# Side-chain swaps in a nanobody against a fatty acid oxidation subunit

The target comes from the multifunctional fatty acid oxidation complex subunit alpha of Enterobacteriaceae.

Target sequence: MLYKGDTLYLDWLEDGIAELVFDAPGSVNKLDTATVASLGEAIGVLEQQSDLKGLLLRSNKSSLYRRC

Starting nanobody, numbered sequentially along the chain: QVQLQESGGGLVAAGGSLRLSCAASGNISSINSYGWYRQAPGKERELVASIASIGTTNYADSVKGRFTISRDNAKNTVYLAMASLKPEDTAVYYCAARIFIPLDGDIILFRVIDYWGQGTQVTVSS

The two are predicted to dock like this:
Amino acid sequence: MLYKGDTLYLDWLEDGIAELVFDAPGSVNKLDTATVASLGEAIGVLEQQSDLKGLLLRSNKSSLYRRC
Amino acid sequence: QVQLQESGGGLVAAGGSLRLSCAASGNISSINSYGWYRQAPGKERELVASIASIGTTNYADSVKGRFTISRDNAKNTVYLAMASLKPEDTAVYYCAARIFIPLDGDIILFRVIDYWGQGTQVTVSS
Repeated sequence: MLYKGDTLYLDWLEDGIAELVFDAPGSVNKLDTATVASLGEAIGVLEQQSDLKGLLLRSNKSSLYRRC
Repeated sequence: QVQLQESGGGLVAAGGSLRLSCAASGNISSINSYGWYRQAPGKERELVASIASIGTTNYADSVKGRFTISRDNAKNTVYLAMASLKPEDTAVYYCAARIFIPLDGDIILFRVIDYWGQGTQVTVSS
């Protein structure tokens, strides 16, 4: 785990590829003040990774619409 | 497609100050963030400070309160103001620019490209 906040997390998906996941409690993700602050911290962690080659943005809310 | 040129390095006594400059040219409108990195002999390159296009700044713990990153959009130049310099700050300092490129029109997957300057030496004498 590269960064874990209350509403988002950042982790390696595979070598050189990071994923940033919006994972707020409840049914929706919001760009509220806490999430913006967490995003700034996650970007800072990404900038420490000089071997970063790719970034995936993902939302946990898309999985809430699946009928699996 | 981005060129970065550092300047302002040199020899300075401990406790002194320097300001590094990084002039950007080329496809600069695409840059998502700038960073200052440093590499001392025998050590890995480390982030010192960064500034995103949205204005967010980040600093390494070792330089907080002593170093300040800023930018002048009219001059396409990023600065690193260094104060209270210590011998441990001795390194080659590199300017970098980071661009995120969407893959195949997919707005959720990005290729990351970093552009680097040539580096400028900072030497802090005890």

All structures and binding changes here are computational predictions, not laboratory measurements.

## 1. Position 58

The first variant puts tyrosine in place of the binder's Asn58, a CDR2 residue that grazes Gly40, Gly44 and Glu47 on a target helix. The swap is computed to be neutral, so the starting design remains the running best. The ring rests against the target's Gln48, but the binder's Ser50 loses its hydrogen bond to Glu47, and the two effects may cancel.

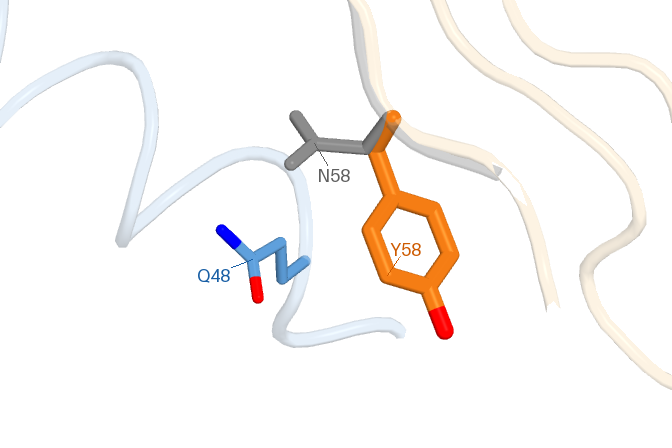
Tyrosine (orange) in place of Asn58 (gray, overlaid on the new pose), beside the target's Gln48 (blue). Each close-up shows one of several predicted models, with close polar atoms joined by dashes; the description keeps to bonds found in a majority of the models.

## 2. Positions 100 and 112

In CDR3, glycine replaces Phe100, which lies against the target's Leu55. Aspartate replaces Val112, which nestles against the target's Leu52, Lys53 and Gly54 and shares a backbone hydrogen bond with Lys53. The pair is computed to be strongly unfavorable, with no reliable binding pose. Removing a ring and bringing a charge to a nonpolar contact could each be responsible.

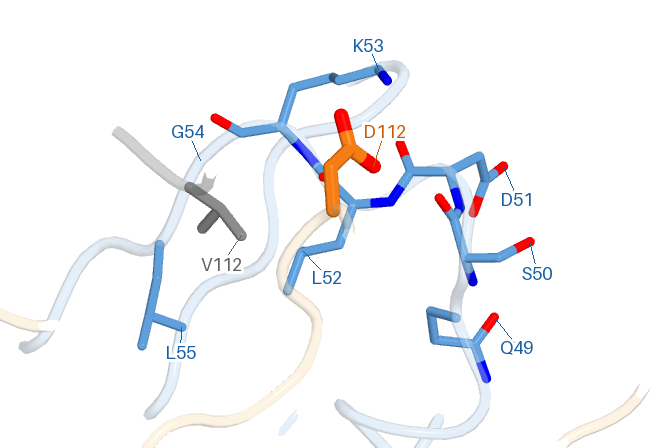
Aspartate in place of Val112, overlaid on the earlier pose near the target's Leu52, Lys53 and Gly54.

## 3. Positions 109, 111 and 112

Alanine replaces Leu109, which contacts the target's Leu56. Leucine replaces both Arg111, which brushes the target's Lys53 and Gly54, and the neighboring Val112. This variant is computed to be highly unfavorable, and the model cannot place it with confidence. Reshaping three nearby side chains may spoil the fit of CDR3 along the target's strand.

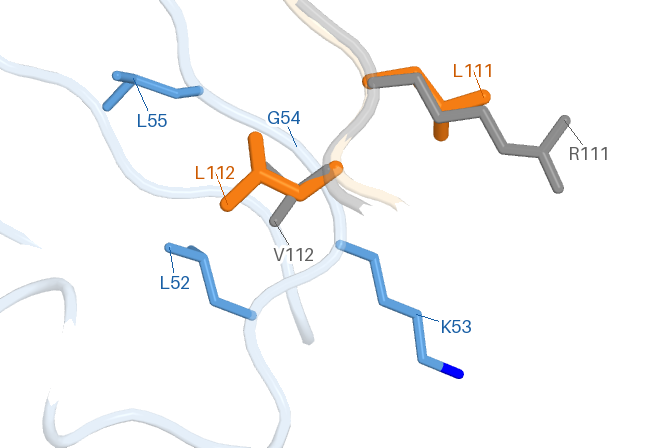
Leucines in place of Arg111 and Val112, with target residues Leu52 to Leu55.

## 4. Position 109

Valine alone goes in place of Leu109, the binder's contact with the target's Leu56. The effect is computed to be negligible, and the swap is not kept. Valine still reaches Leu56, so a shorter nonpolar side chain apparently suffices.

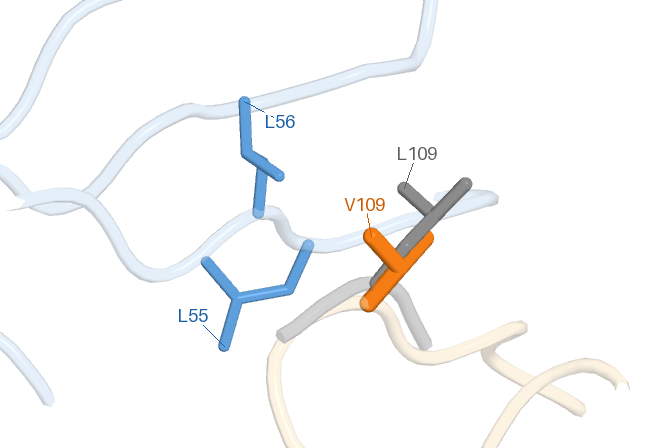
Valine in place of Leu109, beside the target's Leu55 and Leu56.

## 5. Positions 100 and 108

Tyrosine replaces Phe100 against the target's Leu55, and asparagine replaces Ile108, whose backbone hydrogen-bonds to that of the target's Leu57. Together they are computed to be favorable, and this variant becomes the running best.

Both contacts persist, as one might expect: tyrosine keeps the aromatic ring, and a backbone bond needs no particular side chain. The contacts do not explain the gain, and neither swap can be credited alone.

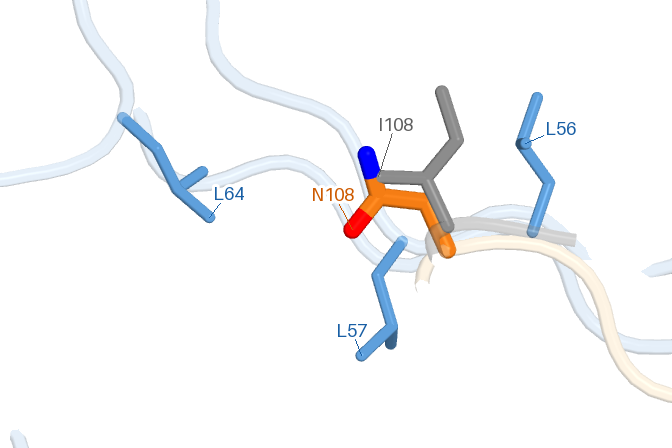
Asparagine in place of Ile108, near the target's Leu56, Leu57 and Leu64.

## 6. Positions 58, 107 and 109

Tyrosine again replaces Asn58, which now sits against the target's Gly44. Leucine replaces Ile107, which has no stable target contact, and valine replaces Leu109 beside the target's Leu56. The combination is computed to be favorable, and all three swaps are carried forward.

Tyr58 both leans on and hydrogen-bonds to the target's Gln48, while the binder's Tyr100 gains a hydrogen bond to Glu47. Leu107 and Val109 touch the target's strand only lightly. The new polar contacts may help, but Tyr58 and Val109 were each neutral in the starting design, so the gain could depend on Leu107 or on the combination.

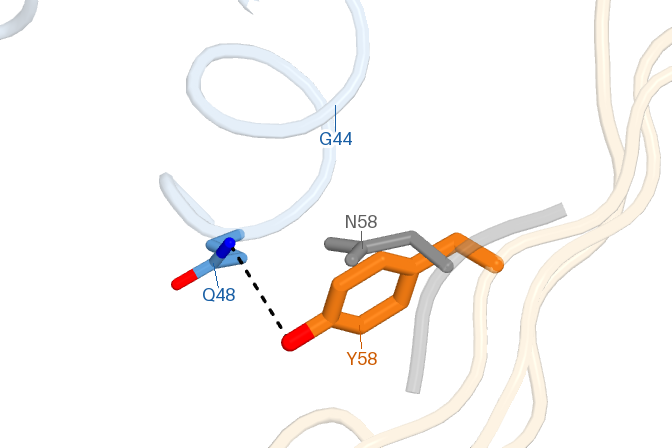
Tyrosine in place of Asn58, with the target's Gly44 and Gln48.

## 7. Position 52

Valine goes in place of the binder's Ala52, a CDR2 residue with no lasting target contact. This single swap is computed to be favorable and joins the running best.

Valine only skims the target's Ile43 and Glu47, but its surroundings change. The binder's Ser50 now lies against Glu47 and hydrogen-bonds to it, Tyr100 gives up its bond to that glutamate, and Tyr58 bonds to the backbone of the target's Gly40. The small branched side chain probably helps by settling CDR2 against the helix.

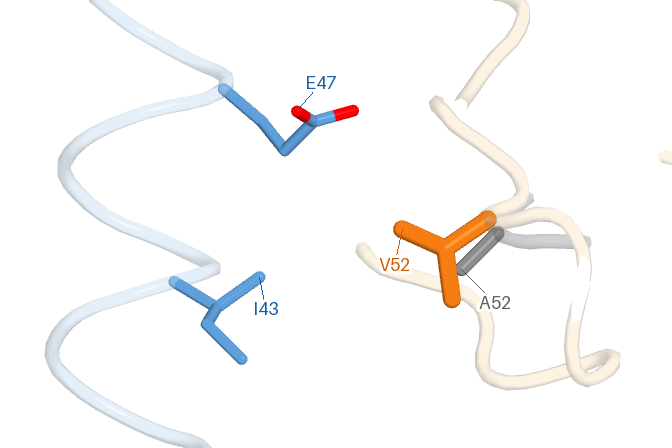
Valine in place of Ala52, near the target's Ile43 and Glu47.

## 8. Positions 52, 108 and 112

Serine replaces the binder's Val52 at the helix, leucine replaces Asn108 opposite the target's Leu57, and isoleucine replaces Val112 beside the target's Leu52 to Gly54. The result is computed to be strongly unfavorable.

Both CDR3 residues keep their backbone bonds, and Leu108 adds side-chain contact with Leu57. Ser52, however, loses touch with the target. The binder's Ser50 and Tyr58 lose their bonds to Glu47 and Gly40, while Tyr58 and Tyr100 return to bonding with Gln48 and Glu47. This reversal of variant 7 casts suspicion on serine, though the other swaps may contribute.

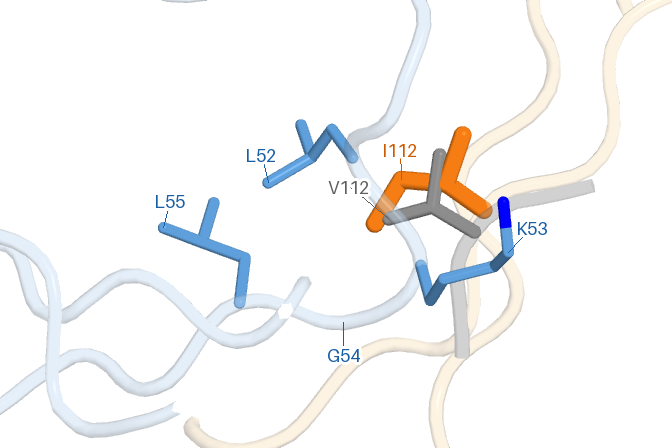
Isoleucine in place of Val112, with target residues Leu52 to Leu55.

## 9. Positions 52 and 110

Aspartate replaces the binder's Val52, near the target's Ile43 and Glu47. Arginine replaces Phe110, which covers the target's Leu57 and pairs backbone to backbone with Leu55. The swaps are computed to be very unfavorable, leaving no dependable pose. Aspartate may repel Glu47, and arginine is a poor match for a leucine surface.

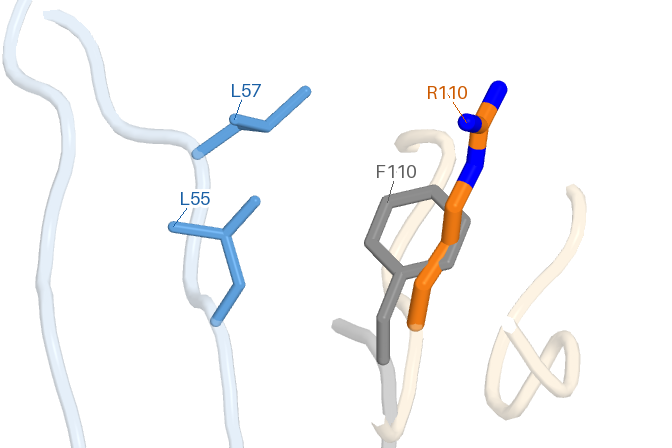
Arginine in place of Phe110, overlaid on the earlier pose by the target's Leu55 and Leu57.

## 10. Positions 54 and 112

Serine replaces the binder's Ile54, a CDR2 residue without steady target contact, and leucine replaces Val112 against the target's Leu52 to Gly54. This pair is computed to be unfavorable. Leucine keeps valine's contacts and serine makes no stable ones, so the contacts leave the loss unexplained. Valine's branching close to the backbone may suit strand pairing better, or Ile54 may support CDR2.

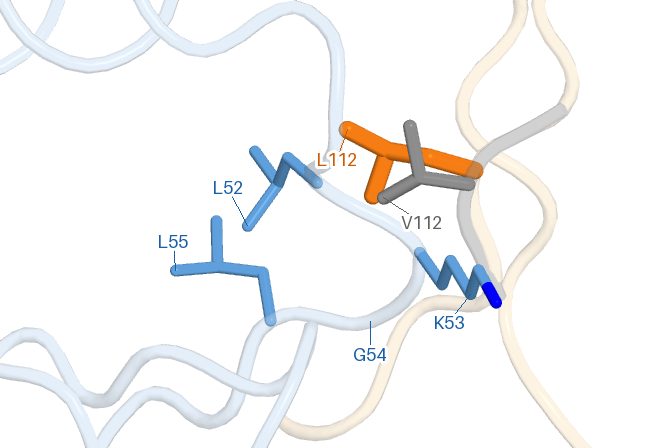
Leucine in place of Val112, beside target residues Leu52 to Leu55.

## 11. Position 52

Proline takes the place of the binder's Val52, with its light touch on the target's Ile43 and Glu47. The swap is computed to be unfavorable. Proline makes no steady contact, the binder's Ser50 lets go of Glu47, and Tyr58 trades its Gly40 bond for contact with Gln48. With only one residue changed, this supports the idea that valine helps position its CDR2 neighbors.

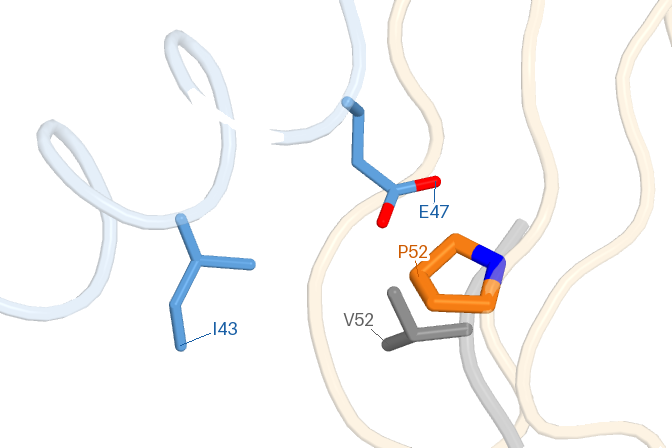
Proline in place of Val52, near the target's Ile43 and Glu47.

## 12. Positions 33, 52 and 110

Proline replaces Ser33, a CDR1 residue that hydrogen-bonds to the target's Glu47. Leucine replaces the binder's Val52 nearby, and tyrosine replaces Phe110 over the target's Leu57. The set is computed to be highly unfavorable, and no convincing complex emerges. Proline cannot donate serine's hydrogen bond and leucine may crowd the helix, but the three effects cannot be separated here.

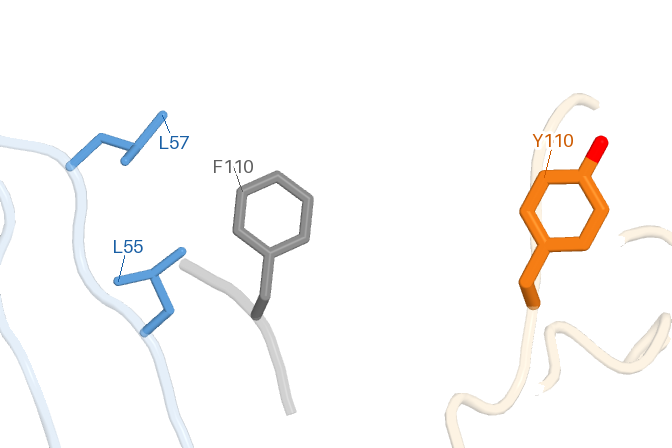
Tyrosine in place of Phe110, overlaid on the earlier pose with the target's Leu55 and Leu57.

## 13. Positions 98, 100 and 107

Glycine replaces Arg98 of CDR3, which hydrogen-bonds to the backbone of the target's Leu46 and Gln49 and lies against its Leu52. Phenylalanine replaces Tyr100 at the target's Leu55, and isoleucine replaces Leu107, which grazes Leu57. The variant is computed to be strongly unfavorable, with its pose uncertain.

Phe100 and Ile107 both occur in the starting design, making glycine the main suspect. Arginine can donate hydrogen bonds to the carbonyls exposed where a helix ends, and glycine has no side chain to reach them.

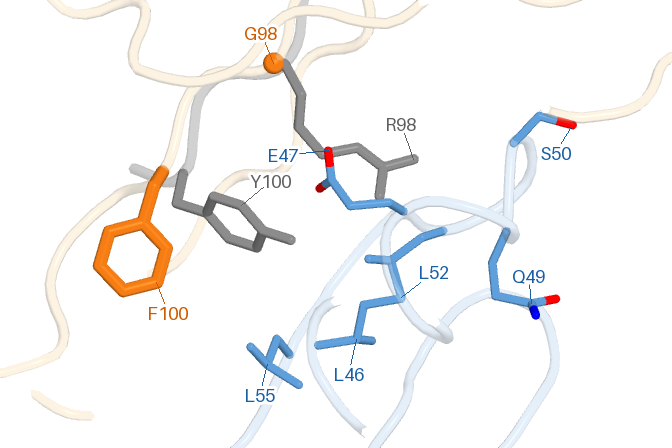
Glycine in place of Arg98 and phenylalanine in place of Tyr100, overlaid on the earlier pose near the target's Leu46, Gln49, Leu52 and Leu55.

## 14. Positions 58 and 111

Phenylalanine replaces Tyr58, which now lies over the target's Gly40, Ile43 and Gly44 and bonds to the Gly40 backbone. Glutamine replaces Arg111, in glancing contact with the target's Lys53. The pair is computed to be about neutral and is not adopted.

Phe58 rests on Ile43, Gly44 and Glu47, Gln111 stays peripheral, and the binder's Tyr37 loses contact with the target's Ser50. The hydroxyl at position 58 seems dispensable, perhaps because glycines let either ring lie close to the helix.

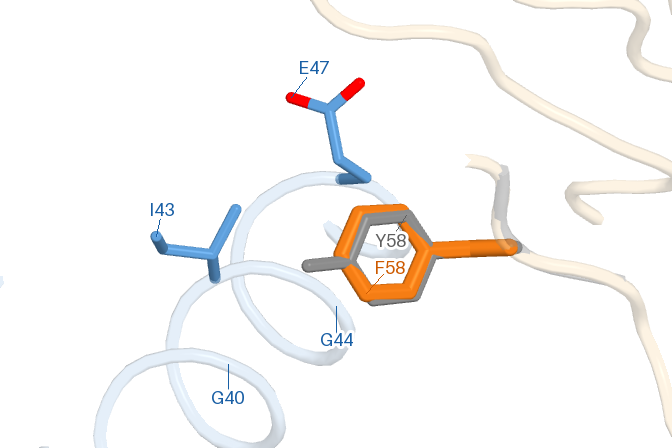
Phenylalanine in place of Tyr58, with the target's Gly40, Ile43, Gly44 and Glu47.

## 15. Positions 98 and 110

Isoleucine replaces Arg98 at the end of the target's helix, and serine replaces Phe110 over the target's Leu57. These swaps are computed to be very unfavorable, and no trustworthy pose results. Isoleucine cannot form arginine's hydrogen bonds, and serine is probably too small and polar to cover Leu57. Either could account for the loss.

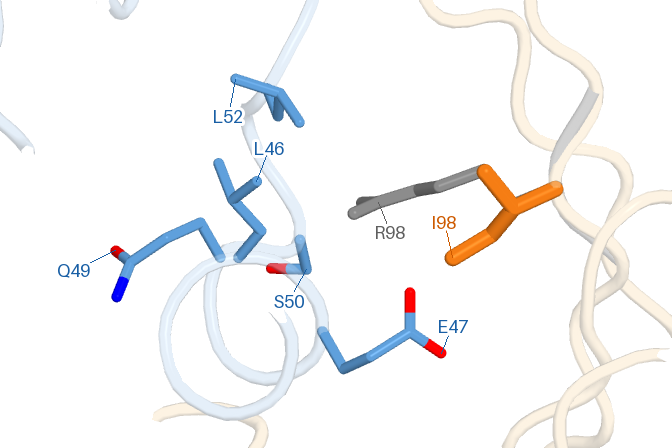
Isoleucine in place of Arg98, overlaid on the earlier pose near the target's Leu46, Gln49 and Leu52.

## 16. Position 110

Tyrosine alone replaces Phe110, the ring against the target's Leu57. The swap is computed to be neutral, leaving the running best unchanged. Tyrosine preserves that contact and the backbone bond to Leu55, although the binder's Tyr37 parts from the target's Ser50. Either ring appears to serve, which points to Pro33 or Leu52 in the binder as the likelier problem in variant 12.

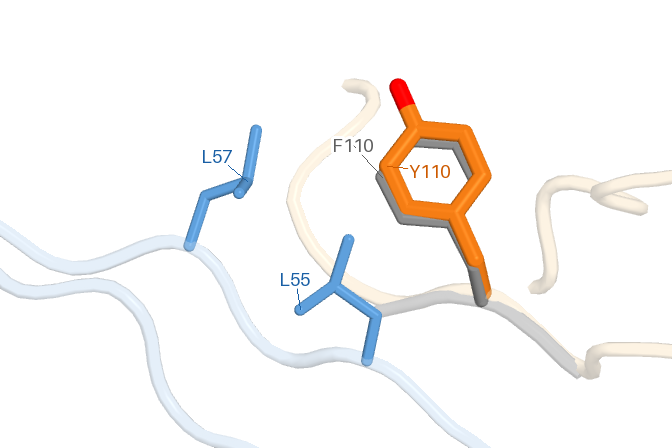
Tyrosine in place of Phe110, beside the target's Leu55 and Leu57.

## 17. Positions 33, 98 and 108

Tyrosine replaces Ser33, a partner of the target's Glu47. Lysine replaces Arg98 at the target's Leu46 and Gln49, and arginine replaces Asn108 opposite its Leu57. The trio is computed to be strongly unfavorable, without a credible pose. Lysine keeps the charge but lacks arginine's broad, flat array of hydrogen-bond donors. The added bulk at positions 33 and 108 could matter just as much.

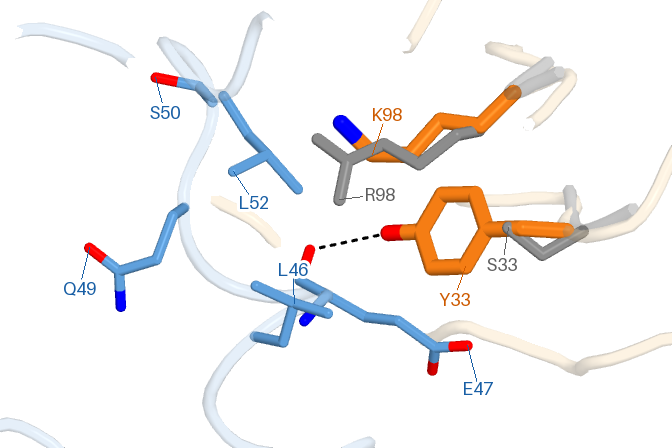
Lysine in place of Arg98 and tyrosine in place of Ser33, with the target's Leu46, Glu47, Gln49 and Leu52.

## 18. Positions 58, 98 and 100

Proline replaces Tyr58 on the target's helix, tyrosine replaces Arg98 at the helix end, and tryptophan replaces Tyr100 against the target's Leu55. The outcome is computed to be highly unfavorable, and the binder's placement is unresolved. Proline removes a flat contact and may distort CDR2, while the two new aromatic side chains may not fit their sites.

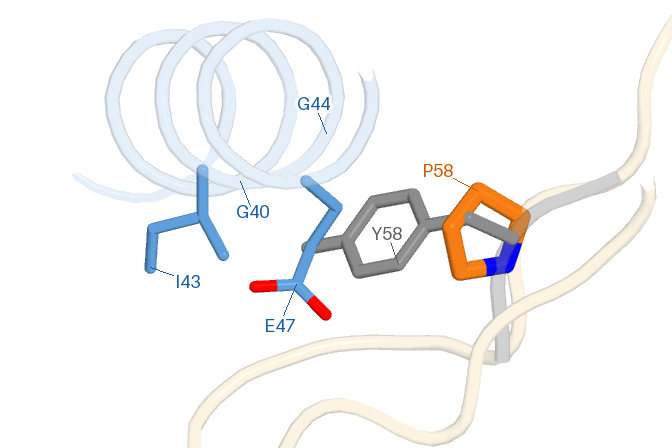
Proline in place of Tyr58, overlaid on the earlier pose by the target's Gly40, Ile43 and Gly44.

## 19. Positions 33, 108 and 110

Aspartate replaces Ser33 beside the target's Glu47. Leucine replaces Asn108 and asparagine replaces Phe110, which pair with the backbone of the target's Leu57 and Leu55, respectively. This variant is computed to be very unfavorable and yields no reliable pose. Leu108 was compatible with strand pairing in variant 8, so repulsion from Glu47 or loss of the ring at 110 is the more plausible cause.

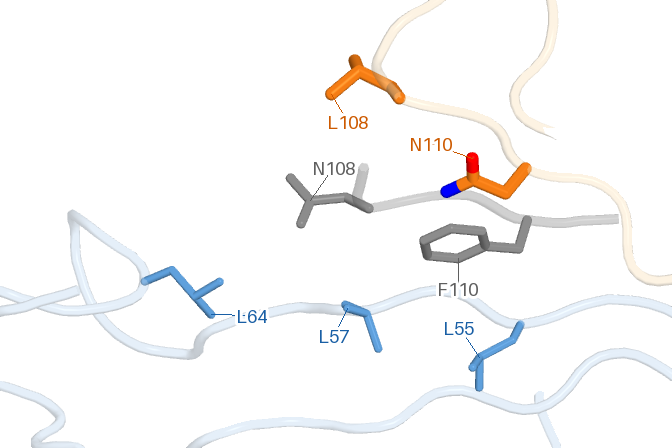
Leucine in place of Asn108 and asparagine in place of Phe110, overlaid on the earlier pose near the target's Leu55, Leu57 and Leu64.

## The resulting design

The best design overall is variant 7, carrying Val52, Tyr58, Tyr100, Leu107, Asn108 and Val109. It is computed to be far more favorable than the start, with a confidently modelled interface.

Final sequence: QVQLQESGGGLVAAGGSLRLSCAASGNISSINSYGWYRQAPGKERELVASIVSIGTTYYADSVKGRFTISRDNAKNTVYLAMASLKPEDTAVYYCAARIYIPLDGDLNVFRVIDYWGQGTQVTVSS

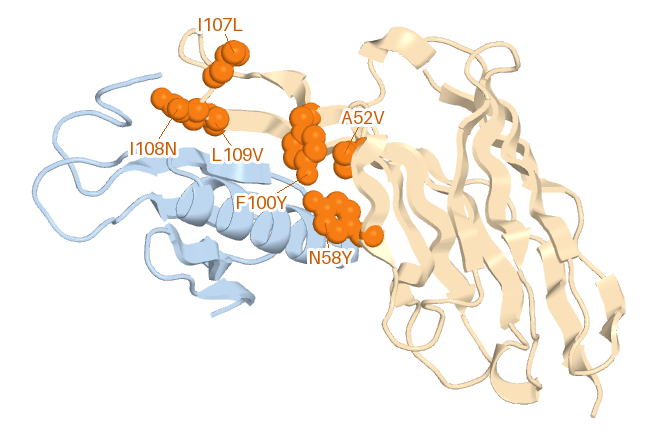
The final complex, with the target pale blue, the binder pale orange and the side chains that differ from the start as orange spheres.

## What this target wants from a binder

The predictions favor a CDR3 that pairs with the target's Lys53, Leu55 and Leu57 through the backbones of binder residues 112, 110 and 108. The preferred side chains are valine at 112, phenylalanine or tyrosine at 110, and a ring at 100 to cover Leu55. Polar asparagine suits 108, and valine is enough at 109.

At the end of the target's helix, they favor keeping the binder's Arg98. Every variant lacking it loses a reliable pose, although each carries other swaps too.

Along the helix, they favor small hydrogen-bond donors, the binder's Ser33 and Ser50, facing the target's Glu47, with an aromatic ring at 58 over Ile43 and Gly44. Valine at binder position 52 is the one gain traced to a single swap. The framework residues Tyr37, Leu47 and Trp116, never varied, add contacts with the target's Glu47, Gln48 and Ser50.

The predictions argue against proline at binder position 52. More tentatively, since the evidence comes from combined swaps, they also disfavor acidic side chains near the target's Glu47, nonaromatic residues at binder positions 100 and 110, and larger or charged residues at 112.